User: The target is a eukaryotic peptidylprolyl isomerase.

Target sequence: MQTTGSGIQYQVTKQGDGGAKPPKGTKVKAHYTGWLKGFNDGPAFDSSRTKGRFFEFQAGVGQVIPGWDEMICDMTKGEARNIILPPNMAYGSRGAGGVIPPNATLYFEMELVDF

Starting nanobody, numbered sequentially along its chain: EVQLVESGGGLVQAGDSLRLSCTASGRTFSKYKMAWFRQAPGKEREFVSVINTRDGEADYADSVRGRFSISADSAKNTVYLQMNSLKPEDTAVYYCAVSGGTGSKRGVSLIHFPHWGQGTQVTVSS

Computed backbone of the complex, before any changes:
Amino acid sequence: MQTTGSGIQYQVTKQGDGGAKPPKGTKVKAHYTGWLKGFNDGPAFDSSRTKGRFFEFQAGVGQVIPGWDEMICDMTKGEARNIILPPNMAYGSRGAGGVIPPNATLYFEMELVDF
Amino acid sequence: EVQLVESGGGLVQAGDSLRLSCTASGRTFSKYKMAWFRQAPGKEREFVSVINTRDGEADYADSVRGRFSISADSAKNTVYLQMNSLKPEDTAVYYCAVSGGTGSKRGVSLIHFPHWGQGTQVTVSS
């Protein structure tokens, strides 16, 4: 795995097209699955794949947790990654809605489907 | 950093009313979505209500439609959930959450709501 200056660890699991990366504000379509304990370790806390539709957001403008904004803006169309987000790149000390505990490290598989 | 604080929970009898508040600090929410979710013991978190704080447009889960009313006071960065005709099935921890933008009106993904409160307990006696 590679480690970013922000402390995100990631591994490219599927190569994208090698073209443009989404500019800030670009609407993207993604898929993901998230876990608390490790990749495929225990139940996922959320997934777009089980819902049968893309997760859509504007990249790089704070519509999603910070680690997602950093990762998606560095990907090309069709690329997939396994990513490990430290708490400060995810939900921090507050956690999320009884699902994500405080100070949790999160594990995601994510795919940039289209933009 | 945005912080959300819920209040107004408590123990009440079936048929009673409660009003929950969610106050945000750290930025103005006049152009964002604020939502309420709830989680009963042993159940998945469920959507309750959402309001677009810019225009006041609101929506509700079918299980609460006609009983609950969401409103916003953008000057105070506060959203309210008025809960009337409470039933034991409404017992849950109620969480407020904020999306950073108005572009997505669909889905209840955790990722769409990067900011969450710590929750307030509502208990409705049977």

Model: All structures and effects on binding described here come from a computer model, and none is measured.

User: What happens with V108H and P114S, both in the binder's CDR3?

Model: This mutant ranks worse than the starting design. Binder Val108 only grazes target Lys51, while Pro114 rests against Val64 and Ile65 in a target loop. The mutant has no reliable predicted placement, so its new contacts are unknown. Losing proline's nonpolar ring is a plausible cost, but either mutation could be responsible.

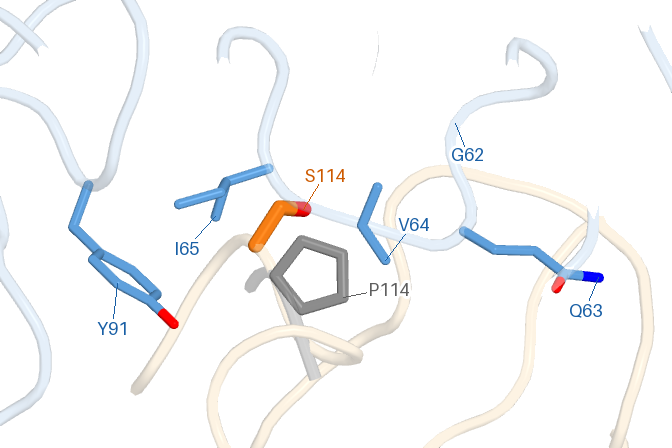
P114S near target Val64, Ile65 and Tyr91, with the old side chain gray, the new one orange and target residues blue. These views use one predicted model apiece and draw its polar contacts as dashes; the text counts only contacts that most of the models share.

User: What about G100K with G101K, earlier in CDR3?

Model: The ranking hardly moves. Both glycines skim the target loop around Gln63. Lys100 still only brushes Val61, Gly62 and Gln63, while Lys101 settles against Gln63. Elsewhere, binder His112 loses its hydrogen bond to the backbone of target Glu56, so gains and losses may cancel. The starting design remains the running best.

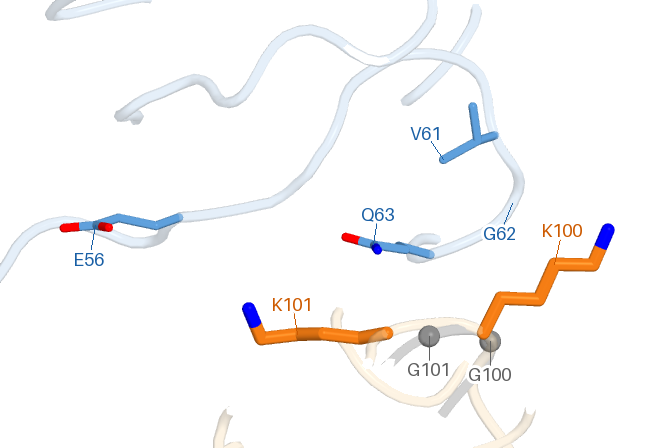
G100K and G101K with target Glu56, Val61, Gly62 and Gln63.

User: And P114G by itself?

Model: It scores below the running best, and the model cannot place it with confidence. Glycine removes the ring that lies against target Val64 and Ile65 and frees a backbone that proline holds stiff. With only one mutation, the loss belongs to position 114, probably through packing, loop shape or both.

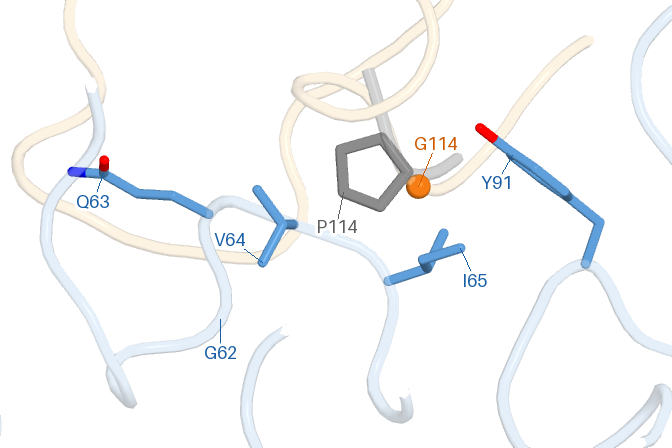
P114G beside target Val64, Ile65 and Tyr91.

User: How does I111L, also in CDR3, fare?

Model: The modelled interface improves, making this the running best. Binder Ile111 sits in a pocket lined by target Tyr32, Phe55, Val64, Trp68 and Phe108. Leucine keeps all the aromatic partners and exchanges Val64 for Ile65. It is just as large and similarly hydrophobic but branches farther from the backbone, a shape that may fit the pocket more comfortably.

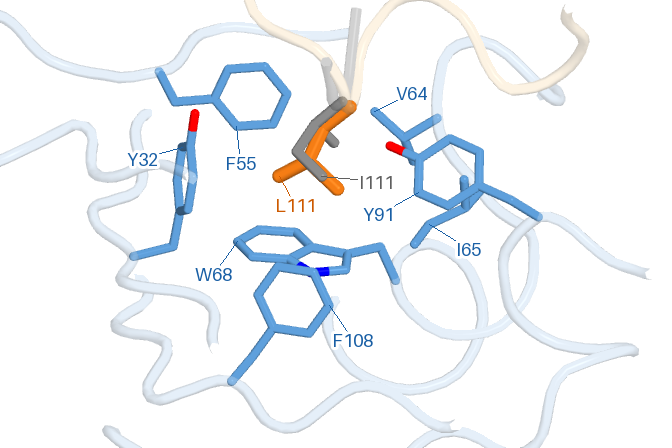
I111L among target Tyr32, Phe55, Val64, Ile65, Trp68 and Phe108.

User: With Leu111 in place, what do L110M and F113M do?

Model: They are computed to be strongly unfavorable, and the placement becomes uncertain. In the running best, binder Leu110 nestles against target Phe45, Val99 and Ile100, with its backbone hydrogen-bonded to Tyr91. Binder Phe113 has only glancing contact with Tyr91. Flexible methionine may fill the Leu110 site less snugly, though Phe113 could also be supporting the shape of CDR3.

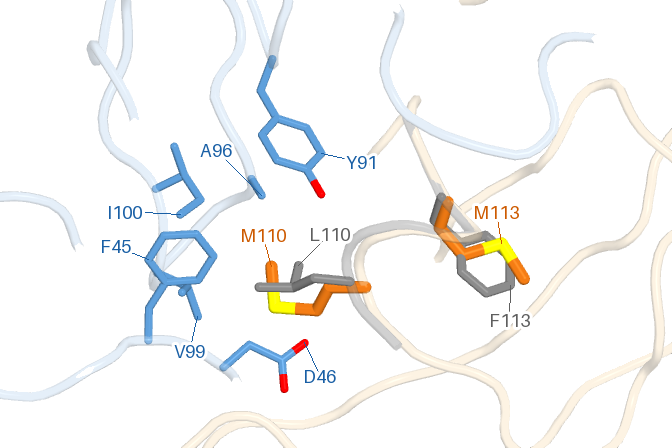
L110M and F113M near target Phe45, Tyr91, Val99 and Ile100.

User: What about S109D together with L111Y?

Model: This mutant ranks far lower, with no dependable model of the complex. Binder Ser109 hydrogen-bonds to target Tyr32 and lies against Phe55, while Leu111 fills the aromatic pocket. Aspartate would bring a negative charge near target Asp46, and tyrosine may be too bulky for the pocket. The pair cannot tell those explanations apart.

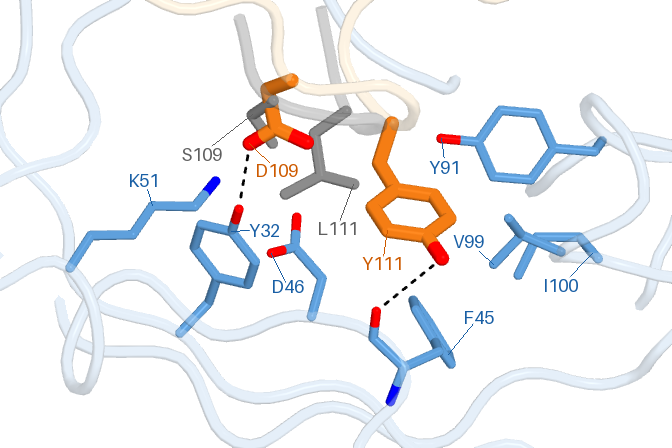
L111Y and S109D with target Tyr32, Phe45, Asp46, Lys51 and Tyr91.

User: And G107D with L111V?

Model: It scores level with the running best and is not kept. Binder Gly107 has no lasting contact, whereas Asp107 reaches target Phe55. The smaller Val111 retains the pocket's aromatic residues, loses Ile65 and gains a backbone hydrogen bond to Tyr91. Binder Ser109 switches its hydrogen bond from target Tyr32 to Lys51, and binder His112 loses its bond to Glu56. The pocket seems to accept another aliphatic side chain, though Asp107 could be masking a cost.

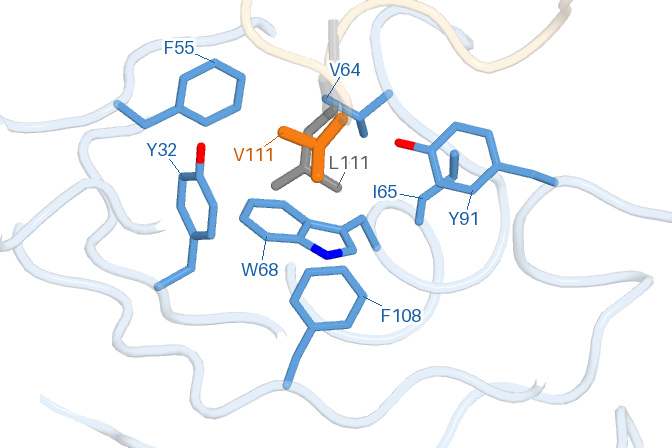
L111V among target Tyr32, Phe55, Ile65, Trp68, Tyr91 and Phe108.

User: What comes of G101R plus L110D?

Model: The modelled interface deteriorates sharply, and the binder's position is unresolved. Gly101 only brushes target Gln63, while Leu110 occupies the greasy patch of target Phe45, Val99 and Ile100. Burying a carboxylate there would be costly, which makes L110D the likelier culprit, although the arginine may contribute.

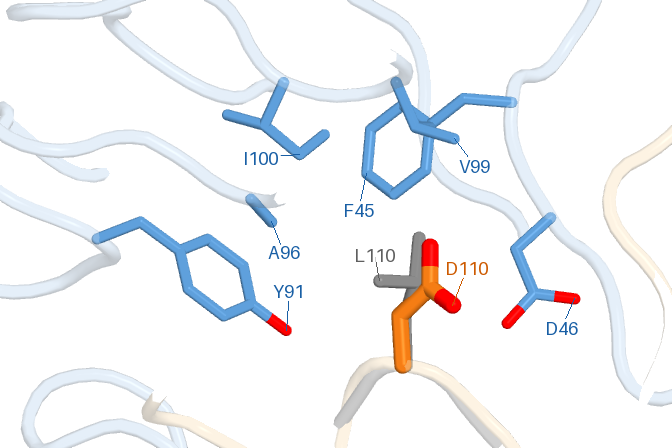
L110D near target Phe45, Asp46, Tyr91, Val99 and Ile100.

User: How about T102D and P114H in CDR3?

Model: Together they score far below the running best, without a trustworthy placement. Binder Thr102 lies at the fringe, just reaching target Gln58 and Gln63. Histidine at 114 puts a larger, polar ring where proline meets target Val64 and Ile65. The result fits the earlier losses on replacing Pro114, but the aspartate's share is unknown.

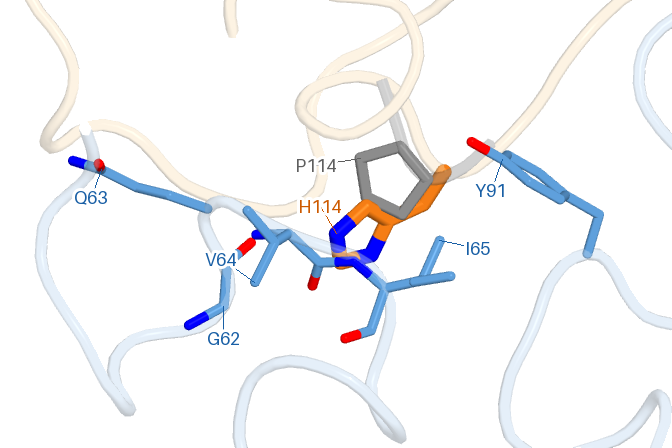
P114H beside target Gln63, Val64, Ile65 and Tyr91.

User: What does T102I do alone?

Model: It leaves the ranking essentially unchanged. Binder Ile102 leans against target Lys27 in place of threonine's faint contacts with Gln58 and Gln63. These polar neighbors probably offer a hydrophobic side chain little burial, and Thr102 stays.

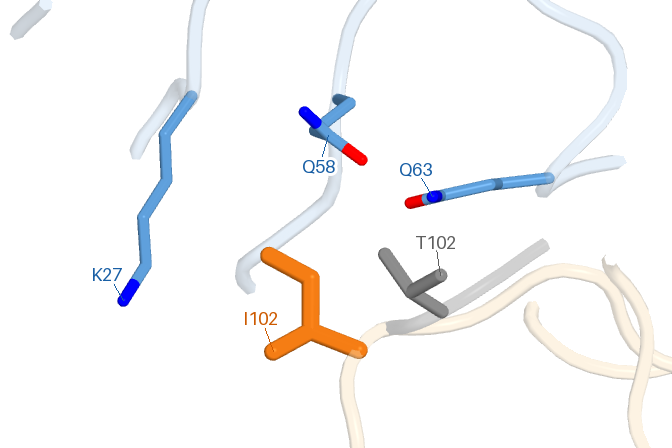
T102I with target Lys27, Gln58 and Gln63.

User: And G103S, next along the loop?

Model: That is computed to be about neutral. Binder Gly103 grazes target Gln63, and serine finds no consistent partner. The backbone of binder Leu111 gains a hydrogen bond to target Tyr91, yet with no evident benefit, so the running best stands.

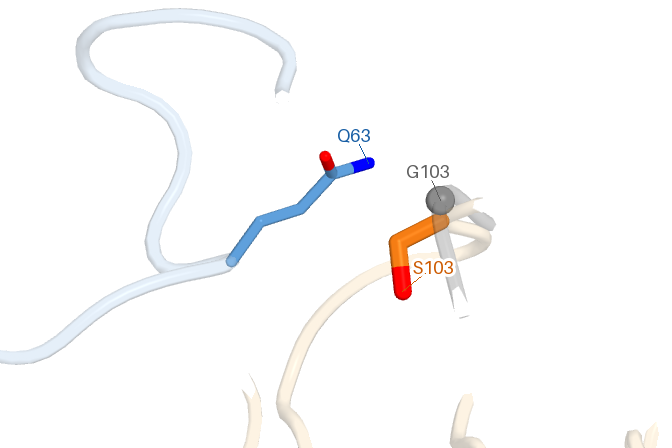
G103S near target Gln63.

User: What if G100L is combined with G107D?

Model: This mutant ranks higher and becomes the running best. Binder Leu100 rests against target Gly62, where glycine only skimmed the loop. Asp107, replacing a glycine without a regular partner, lightly meets target Phe55 and Glu56. Binder Ser109 loses its hydrogen bond to target Tyr32. Leucine adds nonpolar surface, and replacing the glycines may steady CDR3, but neither mutation can take the credit alone.

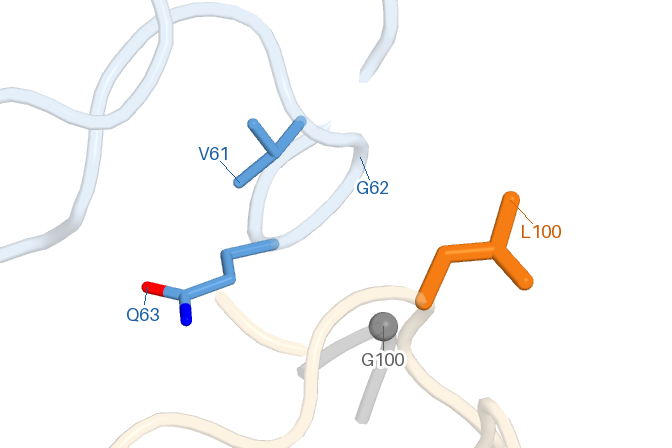
G100L beside target Val61, Gly62 and Gln63.

User: On that background, what does R106D do?

Model: It scores above the running best and is carried forward. Neither arginine nor aspartate at this CDR3 position keeps in contact with the target. Binder Leu110 even loses some packing against target Tyr91, and binder Trp116 loses a backbone hydrogen bond to target Arg94. The contacts do not explain the gain, which might come from altered charge or loop conformation.

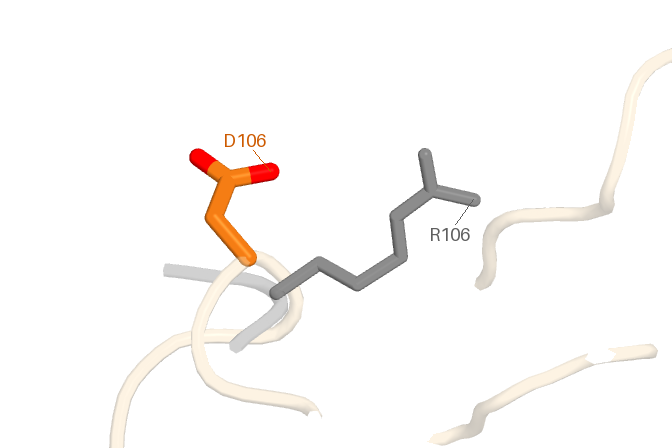
R106D, with no target residue close enough to be drawn.

User: What about G101R on its own?

Model: The mutation is computed to be unfavorable. In the current running best, the backbone of binder Gly101 hydrogen-bonds to the backbone of target Gly62 and to Gln63. Arg101 gives up those bonds, lying along Gln63 and bonding to the backbone of target Glu56. Binder Ser109 leaves target Phe55 and bonds to Lys51, while binder Gln39 and Pro114 pick up contacts with target Gly98 and Gln63, respectively.

Glycine probably permits a close backbone approach that these contacts cannot replace. Lysine was tolerated here in an earlier pair, but the glycine then had no such bonds to lose.

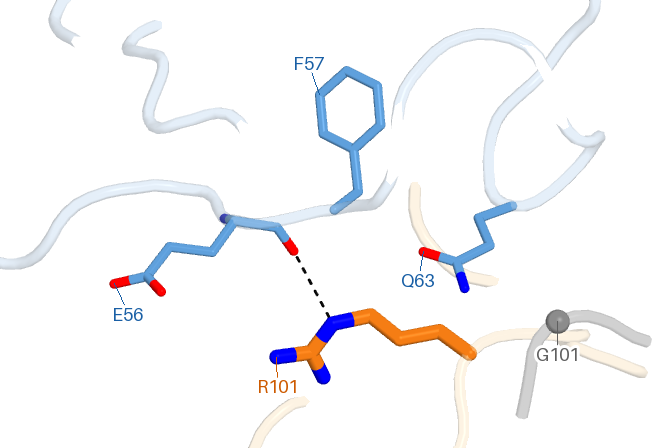
G101R with target Glu56, Phe57 and Gln63, the old binder laid onto the new pose.

User: And G101R paired with H112L?

Model: The pair ranks far worse than the running best. Arg101 makes the same trade as before. Binder Leu112 keeps histidine's contact with target Phe55, but its side chain cannot hydrogen-bond to the Glu56 backbone. New contacts from binder Leu100, Ser109 and Leu110 to target Gly62, Lys51 and Val99, respectively, do not compensate. The drop exceeds that of G101R alone, suggesting that His112 matters here, although earlier mutants lost its hydrogen bond without falling.

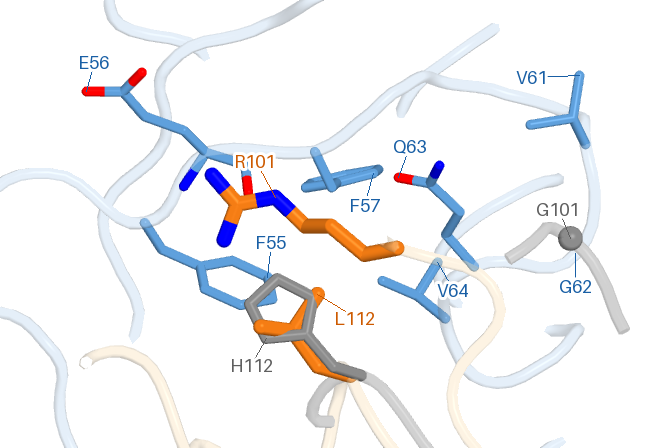
H112L and G101R with target Phe55, Glu56, Gly62 and Gln63.

User: How does L100K compare?

Model: It ranks lower. Binder Leu100 now only lightly touches target Gly62, and lysine makes fuller contact there. Binder Ser99 gains a hydrogen bond to the backbone of target Gln63, and binder Pro114 also reaches that residue, but binder Gly101 loses its bond to it. Disturbing Gly101 may be the cost, which would fit lysine's neutral showing in the earlier pair, before that bond existed.

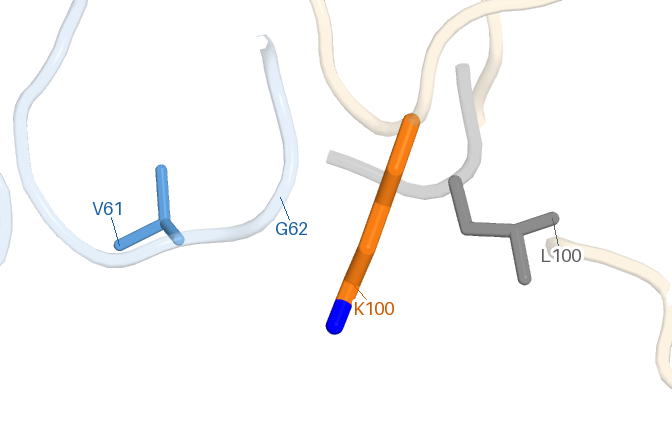
L100K beside target Val61 and Gly62.

User: What about K31V, in CDR1?

Model: The modelled interface deteriorates markedly. Neither residue at binder position 31 has a persistent target contact. Binder Trp116 regains its backbone hydrogen bond to target Arg94, while binder Gly101 loses its bond to Gln63. These shifts hardly explain so large a drop, and an indirect effect on the binder's loops is only a guess.

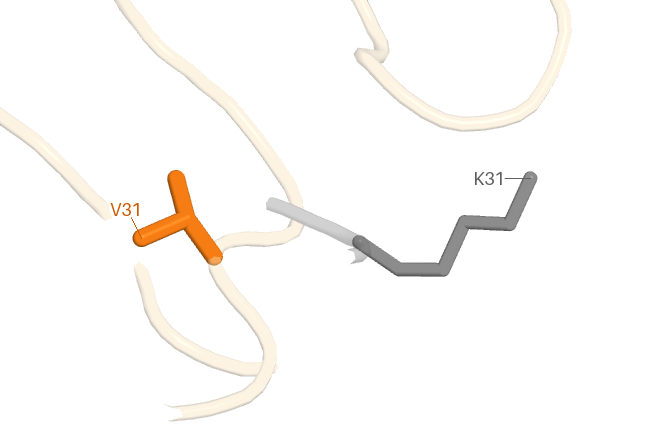
K31V, with the old binder laid onto the new pose and no target residue close enough to be drawn.

User: And G101R with S109P?

Model: This mutant scores well below the running best, a large loss. Arg101 again exchanges glycine's backbone bonds for contacts with target Glu56 and Gln63. Pro109 lies against target Phe55, as serine does. Binder Gln39, Pro114 and Trp116 gain contacts with target Gly98, Gln63 and Arg94, respectively. Since G101R alone costs less, proline probably adds a penalty, perhaps by constraining the backbone just before Leu110 and Leu111.

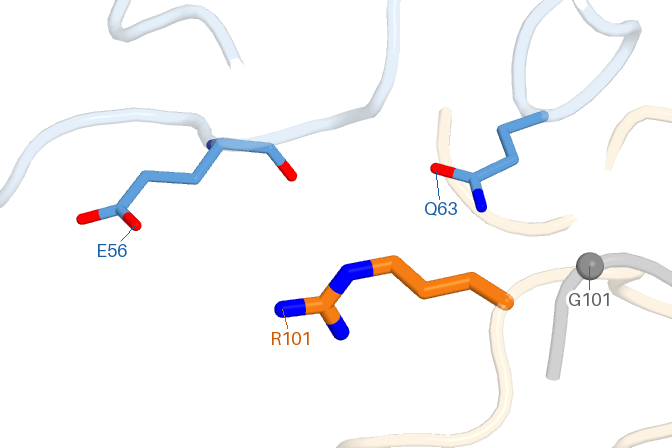
G101R with target Glu56 and Gln63, the old binder laid onto the new pose.

User: Which design comes out on top overall?

Model: The one carrying G100L, R106D, G107D and I111L. It ranks far better than the start and has a confidently predicted interface, though whether it really binds is unknown.

Its sequence: EVQLVESGGGLVQAGDSLRLSCTASGRTFSKYKMAWFRQAPGKEREFVSVINTRDGEADYADSVRGRFSISADSAKNTVYLQMNSLKPEDTAVYYCAVSLGTGSKDDVSLLHFPHWGQGTQVTVSS

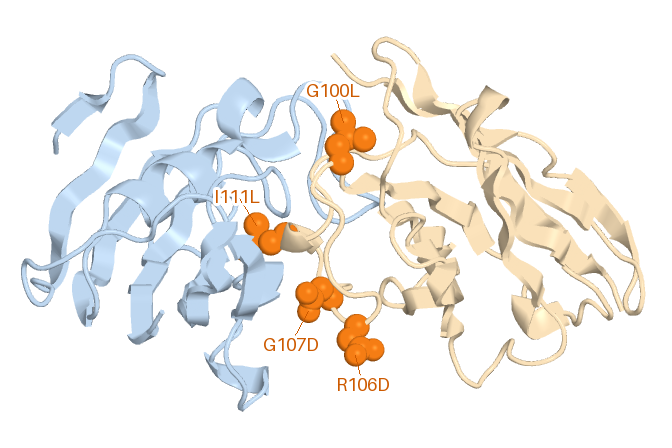
The whole final complex, with the target pale blue, the binder pale orange and side chains that differ from the start as orange spheres.

User: What does this target want from a binder?

Model: The predictions favor a hydrophobic anchor in CDR3. Binder position 111 suits a medium aliphatic side chain, with leucine preferred to isoleucine, in the pocket of target Tyr32, Phe55, Ile65, Trp68 and Phe108. Beside it, Leu110 covers target Phe45 and Ile100 and bonds through its backbone to Tyr91. Small Ser109 and polar, aromatic His112 flank the anchor against target Phe55, and Pro114 covers target Val64 and Ile65.

Along the target's Gly62 and Gln63, the predictions favor glycine at binder position 101 for backbone hydrogen bonding, with leucine over lysine at 100. Binder framework residues Leu4, Tyr95, Trp116 and Gln118 extend the interface over the target stretch from Tyr91 to Gly97, though none was varied. Aspartate is favored at binder position 106 for unclear reasons, while Asp107 gains only in company with Leu100.

The predictions argue against replacing Pro114 and against G101R, L100K and K31V. Evidence from paired mutations also counts against aspartate or methionine at 110, tyrosine at 111, aspartate or proline at 109 and leucine at 112. Extra contacts at the rim seem to offer little when they come at the expense of the anchor or the close approach of Gly101.